Q: The target is cytochrome c from an unclassified Devosia: MTDGEQIYKYHCWNCHGEGPGKPGTTALAALHGDSLPAVLEERTDLDPEYIRYLVRNGVSIMPHFRQTHISDTQLEALVDYLTRNNLQ

The starting antibody Fv, numbered sequentially along each chain, is: VH: EVQLVQSGAEVKKPGSSVKVSCKASGGISNNLSISWVRQAPGQGLEWMGGYNSFRGTTNYAQKFQGRVTITADESTSTAYMELSSLRSEDTAVYYCARHLNPSLSGDIGLENVLFYWGQGTLVTVSS VL: DIQMTQSPSSLSASVGDRVTITCRASQSIDTYLNWYQQKPGKAPKLLIYDADWLLSGVPSRFSGSGSGTDFTLTISSLQPEDFATYYCQQSYSSTATFGQGTKLEIK

Folding the sequences together gives this model.
């Protein structure tokens, strides 16, 4: 398991994981319907810079994560993990 | 890496039309939200219009309404800008620029942030 | 269309100087103000979006601030590579607009 995957599972999975009771996945499903995957790990179109922005600033019910919770090094690992399947 | 490659320089006569292409590759090839921005020699940047693939909308600056047509072919990841009734003051470098992909938040105010730029296409209008 | 007015139009400064460029919108645009740098013969390059969010890889001497109608770009200690033209751009509306630009020249 990569450092980025560990960071994702620790901080993000409870809200963005697969299955019922995942408020991040539910919110993304409401935003996109069937046009894009609601499960964040299944996306292939994520902008690295926008991930950094959202992690640091939060959006709606998603909290922001300061450097004391996700360091800058950990954020880069998380970005690498979430963009690993981006289409060329 | 995201790349935007534009068609080559053009020399046009007044009264004609020009169509510039912008092919996106790398990164997010399925979403083609592109703006067109021009710059006359020695002048500033001028936003002409843009296509928002997430909303399926096209918007034009008031100055260019009626003369510019922006289209996209998502199967080839290519956007086009056509400017008609050319005049000498239309001589400029024309840039395409890809928008931020706002799909994680739907924040409208971030949809026209111009992250990646093409190399520019010089269009010269001379008699 | 929302009008964006930059000040000053041009500016002479020395390496090491602190520089402030301002941008005013004709109506409130919340924080939806972006800053671009352009060097001669090159495409513009995004530096800051959402008034104060610095892109990865942009030097920390660049900063942005403001909300509503009045915005600033600050370079805390000029370097030789910072001499360029700077543009603000609003993304609040569906019809984006740029300021007229500020040319930053070496003194």
């Amino acid at each position: 398991m990569t450092d980025g995957e560990q960071i994702y599972k620790y901080h993000c999975w409870n809200c963005h994981g697969e299955g019922p009771g995942k408020p991040g996945t539910t919110a993304l499903a409401a935003l996109h319907g069937d046009s894009l995957p609601a499960v964040l790990e299944e996306r292939t179109d994520l902008d690295p810079e926008y991930i950094r922005y959202l992690v640091r600033n939060g959006v709606s019910i998603m909290p922001h994560f300061r450097q004391t919770h996700i360091s800058d090094t950990q954020l880069e690992a998380l970005v690498d993990y979430l963009t690993r399947n981006n289409l060329q | 890496e995201v790349q935007l490659v534009q068609s080559g320089a053009e020399v046009k006569k007044p009264g004609s039309s020009v169509k510039v292409s912008c092919k996106a590759s790398g990164g997010i090839s399925n979403n083609l939200s592109i703006s067109w921005v021009r710059q006359a020699p020695g002048q500033g940047l001028e936003w002409m219009g843009g296509y928002n693939s997430f909303r399926g909308t096209t918007n034009y600056a008031q100055k260019f309404q009626g003369r510019v047509t922006i289209t996209a072919d998502e199967s080839t990841s290519t956007a086009y800008m056509e400017l008609s009734s050319l005049r000498s003051e239309d001589t400029a470098v024309y840039y395409c620029a890809r928008h931020l992909n706002p799909s994680l938040s739907g924040d409208i105010g971030l949809e026209n942030v111009l992250f990646y730029w093409g190399q520019g296409t010089l269009v010269t209008v001379s008699s | 269309d929302i009008q964006m007015t930059q000040s000053p139009s041009s500016l002479s400064a020395s390496v090491g100087d602190r520089v402030t460029i301002t941008c005013r919108a004709s109506q409130s645009i919340d924080t939806y103000l972006n800053w671009y740098q352009q060097k001669p013969g090159k495409a513009p390059k995004l530096l800051i979006y959402d008034a104060d969010w610095l892109l990865s890889g942009v030097p920390s001497r660049f900063s942005g601030s403001g909300s509503g109608t009045d915005f600033t770009l600050t370079i805390s200690s000029l370097q030789p590579e910072d001499f360029a033209t700077y543009y603000c751009q609003q993304s609040y509306s569906s019809t984006a607009t740029f300021g007229q630009g500020t040319k930053l020249e070496i003194k």

A: All structures and outcomes here are computed predictions, not measurements.

Q: How does heavy-chain S105R with light-chain L55E look for predicted binding?

A: Poor; predicted binding deteriorates. Heavy-chain Ser105 starts out hydrogen-bonded to target Tyr50, and light-chain Leu55 rests against target Glu49. The mutant's placement is uncertain, but arginine may be too long, and glutamate may repel Glu49.

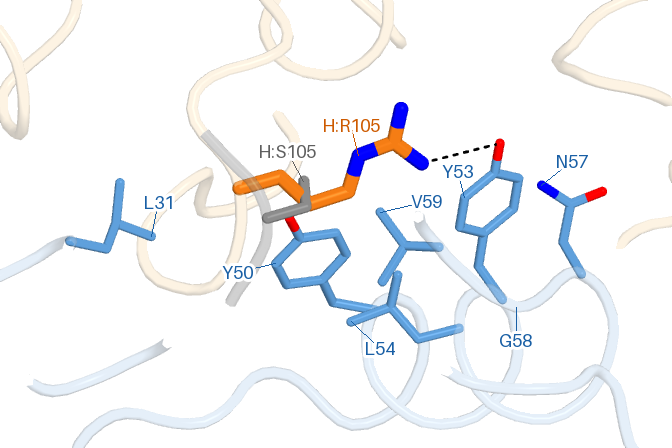
Heavy-chain S105R near target Tyr50 and Leu54, with the old side chain gray, the new one orange and target residues blue. In every panel, a dashed line is a polar contact in that particular model; the description keeps to bonds found in a majority of the models.

Q: Tell me if heavy-chain S29E with S105R compromises modelled binding.

A: Yes, predicted binding is compromised, again without a reliable structure. Glu29 replaces a serine that hydrogen-bonds to the backbone of target Gln88. Both mutants share Arg105, making it a suspect, though neither isolates it.

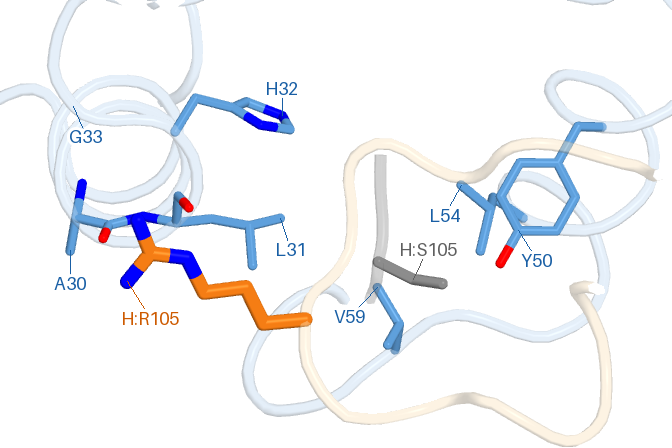
Heavy-chain S105R, overlaid on the earlier design's pose, near target Leu31 and Tyr50.

Q: Would light-chain Y49S with L55R be expected to raise or lower binding?

A: Lower it, most likely. Both original residues lie against target Glu49, and light-chain Tyr49 also covers target Tyr53. The new contacts are unclear, but losing that aromatic surface may outweigh any attraction between arginine and Glu49.

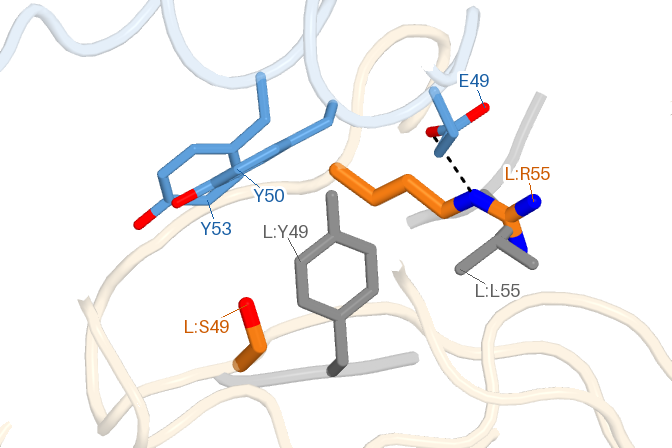
Light-chain Y49S and L55R beside target Glu49, Tyr50 and Tyr53.

Q: How do heavy-chain P102I, E111T and F115Q look?

A: Unremarkable, with predicted binding about unchanged. Ile102 meets target Tyr50 more fully than proline, Gln115 only grazes target Glu49 where phenylalanine packed, and position 111 makes no lasting contact either way. Heavy-chain Arg98 loses its salt bridge to target Asp47, so gains and losses may cancel.

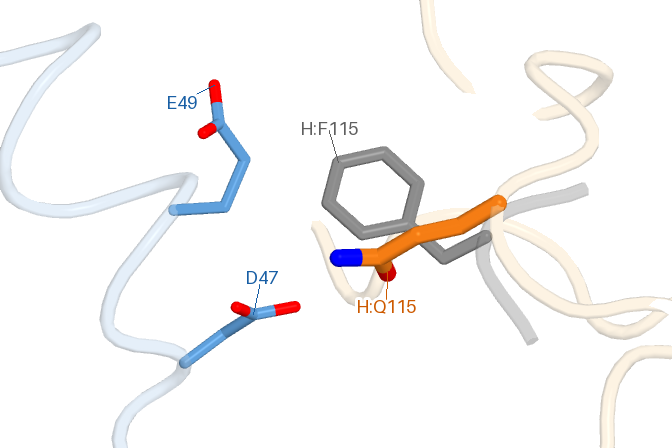
Heavy-chain F115Q near target Asp47 and Glu49.

Q: Do heavy-chain L104I, S105F and G106F compromise computed binding?

A: Yes, according to the prediction. Leu104 normally nestles among target Leu28, Leu46, Tyr50 and Leu54, while Gly106 brushes target Leu31. No dependable arrangement emerges; two added rings may crowd this CDR-H3 segment.

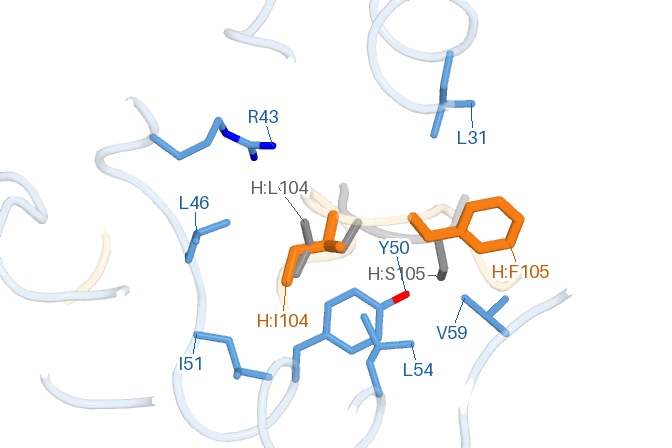
Heavy-chain L104I and S105F near target Leu46, Tyr50 and Leu54.

Q: Would heavy-chain G26N with light-chain L55I be predicted to raise or lower binding?

A: Neither; predicted binding stays about level. Heavy-chain Asn26 rests on target Gln88, which glycine only skimmed, and light-chain Ile55 preserves leucine's contact with target Glu49. The starting sequence remains the working design.

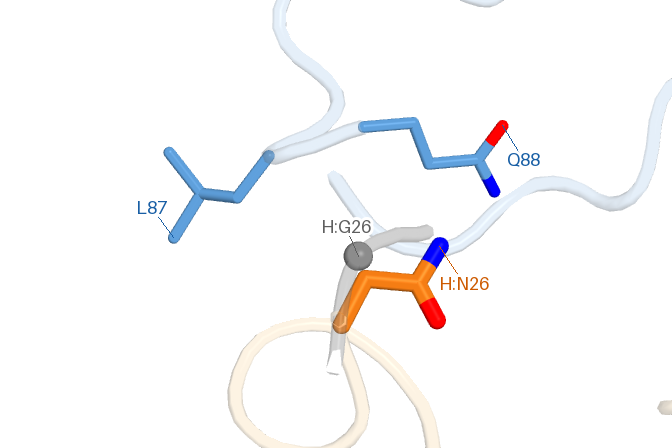
Heavy-chain G26N beside target Leu87 and Gln88.

Q: How do heavy-chain R98Y and S105N look with light-chain Y49R?

A: Very poor; predicted binding falls sharply. The mutations remove the arginine paired with target Asp47, the serine bonded to target Tyr50 and the ring against target Tyr53. The mutant cannot be placed reliably, and their separate costs are unknown.

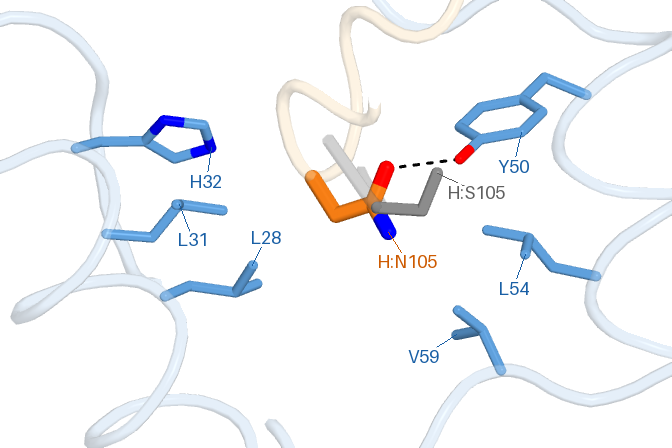
Heavy-chain S105N near target Leu31, Tyr50 and Leu54.

Q: Tell me if light-chain L55V with S56H compromises modelled binding.

A: It doesn't; predicted binding strengthens. The shorter Val55 eases away from target Glu49. His56 keeps serine's backbone hydrogen bond to Glu49 and contact with target Arg52, and also reaches target Glu76. Light-chain Tyr49 gains a hydrogen bond to Glu49, and heavy-chain Tyr116 one to target Asp47. The pair may seat the antibody better on this acidic surface, and both mutations enter the working design.

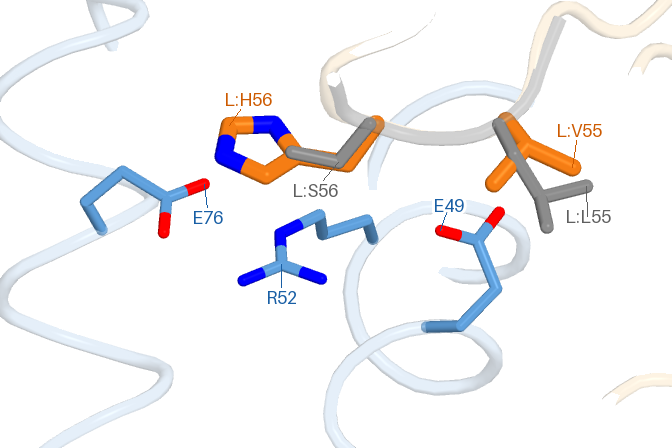
Light-chain L55V and S56H near target Glu49, Arg52 and Glu76.

Q: Relative to that working design, would heavy-chain D107Y with light-chain L54M be expected to raise or lower binding?

A: Lower it, most likely. Heavy-chain Tyr107 loses aspartate's faint contact with target Tyr50, and light-chain Met54, like leucine, hardly reaches target Glu49. Light-chain His56 even gains a hydrogen bond to target Glu76, so the contacts leave the decline unexplained.

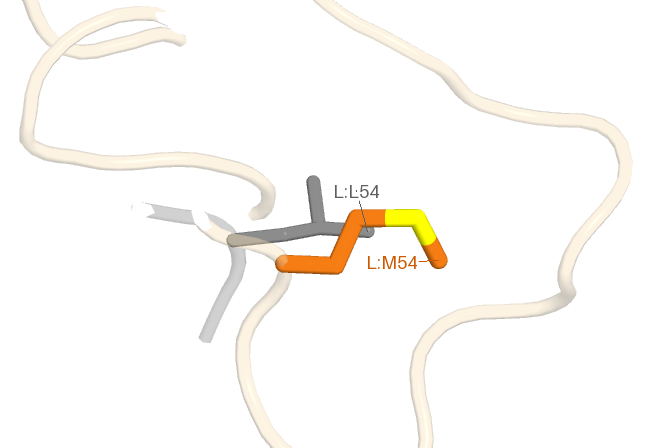
Light-chain L54M, with no target residue close enough to draw.

Q: How does heavy-chain F54Y with L100Y look?

A: Poor; modelled binding weakens. Tyr54 adds a hydrogen bond to target His32, which phenylalanine only touched. Tyr100 bonds to the backbone of target Tyr50 but gives up leucine's packing on target Asp47 and Glu49. Heavy-chain Asn101 loses its hydrogen bonds to target Asp45 and Asp47, which may cost more than the new bonds return.

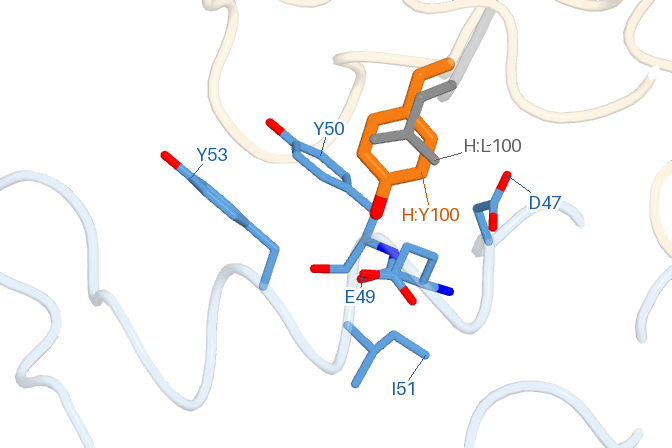
Heavy-chain L100Y near target Asp47, Glu49 and Tyr50.

Q: Do heavy-chain S105I and L110V compromise computed binding?

A: Yes, predicted binding suffers. Ile105 adds contact with target Leu54 and Val59 but cannot hydrogen-bond to target Tyr50, and the shorter Val110 no longer reaches target Tyr53. Extra hydrophobic contact apparently does not cover those losses.

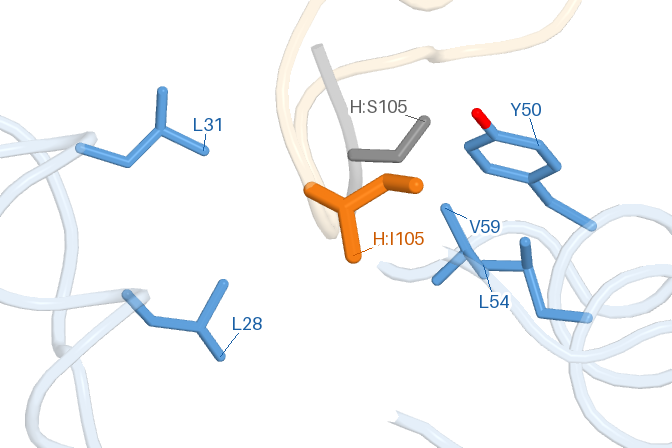
Heavy-chain S105I beside target Tyr50, Leu54 and Val59.

Q: Would heavy-chain P102I with L104I be predicted to raise or lower binding?

A: Neither, most likely. Ile102 again leans on target Tyr50, while Ile104 loses target Leu28 but keeps leucine's other partners. Isoleucine thus seems tolerable at 104, casting suspicion on the phenylalanines that accompanied it earlier.

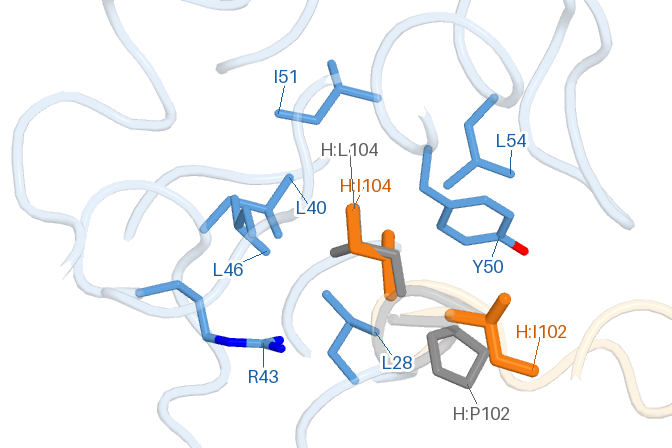
Heavy-chain P102I and L104I near target Leu28, Leu46 and Tyr50.

Q: How does heavy-chain P102T with S103T look?

A: Very promising; predicted binding improves greatly. Thr102 packs against target Tyr50, which proline barely met. Thr103 retains serine's hydrogen bonds to target His32, through its backbone, and to target Arg43, while adding packing against His32 and target Leu36. Threonine plausibly suits 103 by adding a methyl while keeping the hydroxyl, though neither mutation appears alone. Both join the working design.

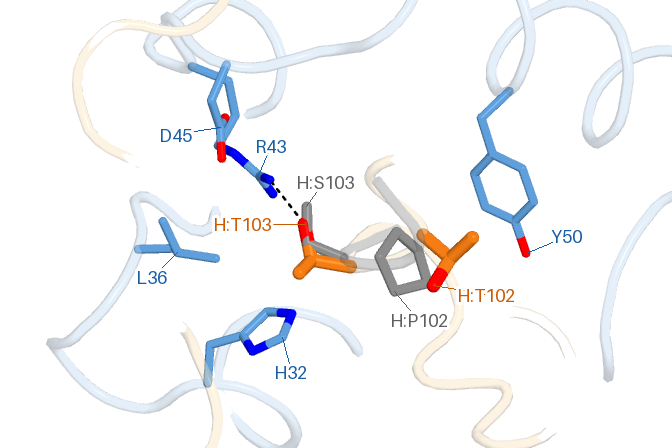
Heavy-chain P102T and S103T near target His32, Leu36, Arg43 and Tyr50.

Q: Tell me if heavy-chain L104Y with light-chain W53Y compromises modelled binding.

A: Yes, severely in the prediction. Heavy-chain Tyr104 reaches target His16 and Met62 but loses target Leu46, and its neighbours Thr103 and Ser105 lose packing, suggesting that the ring displaces the loop. Light-chain Tyr53 trades tryptophan's hydrogen bond to target Glu49 for bonding to the target backbone. Either mutation could be responsible.

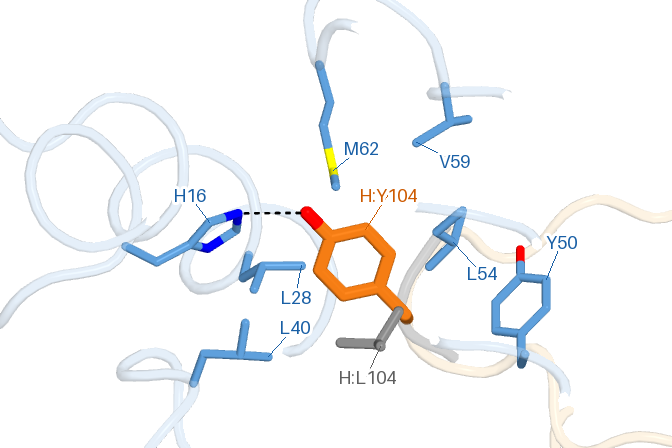
Heavy-chain L104Y among target His16, Leu28, Leu54 and Met62.

Q: Would heavy-chain S105T, G106D and F115L be expected to raise or lower binding?

A: Raise it, most likely. Thr105 keeps the hydrogen bond to target Tyr50 and adds contact with target Leu54, seemingly offering isoleucine's packing without sacrificing the hydroxyl. Asp106 rests on target Leu31, which glycine only brushed, and Leu115 touches target Asp47 as well as Glu49. Heavy-chain Tyr116 loses its bond to Asp47. The three share the credit and are carried forward.

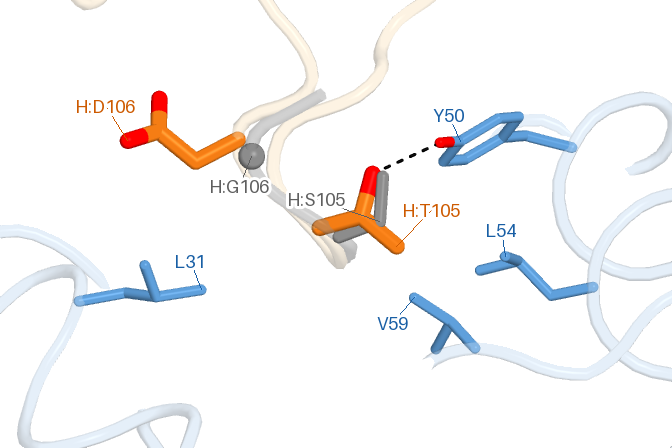
Heavy-chain S105T and G106D near target Leu31, Tyr50, Leu54 and Val59.

Q: Which design is best overall?

A: That last mutant, with a confidently modelled interface and far better predicted binding than the start. It carries heavy-chain P102T, S103T, S105T, G106D and F115L, plus light-chain L55V and S56H: VH: EVQLVQSGAEVKKPGSSVKVSCKASGGISNNLSISWVRQAPGQGLEWMGGYNSFRGTTNYAQKFQGRVTITADESTSTAYMELSSLRSEDTAVYYCARHLNTTLTDDIGLENVLLYWGQGTLVTVSS VL: DIQMTQSPSSLSASVGDRVTITCRASQSIDTYLNWYQQKPGKAPKLLIYDADWLVHGVPSRFSGSGSGTDFTLTISSLQPEDFATYYCQQSYSSTATFGQGTKLEIK

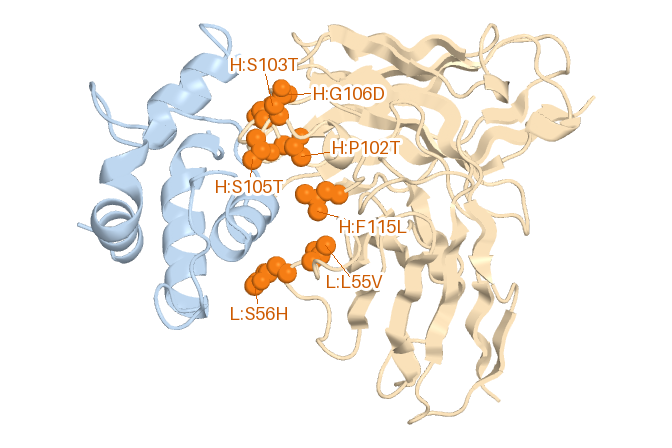
The final complex, with the target pale blue, the binder pale orange and the mutated side chains as orange spheres.

Q: What does this target want from a binder?

A: The predictions favor a CDR-H3 fitted closely around target Tyr50. On the heavy chain, that means aliphatic residues at 100, 104 and 110, with Leu104 in the target's leucine-rich patch, and small hydroxyl-bearing threonines at 102, 103 and 105. Arg98 and Asn101 supply polar partners for target Asp47 and Asp45.

On the light chain, they favor aromatic Tyr49 and Trp53 against target Glu49 and Tyr53, a compact nonpolar residue at 55, and histidine at 56 reaching target Glu76.

They disfavor combinations that put rings at heavy-chain 100 or 104–106, remove the hydroxyl at heavy-chain 105, replace light-chain Tyr49 or charge light-chain 55. Because the mutations come in groups, each single-position preference remains an inference.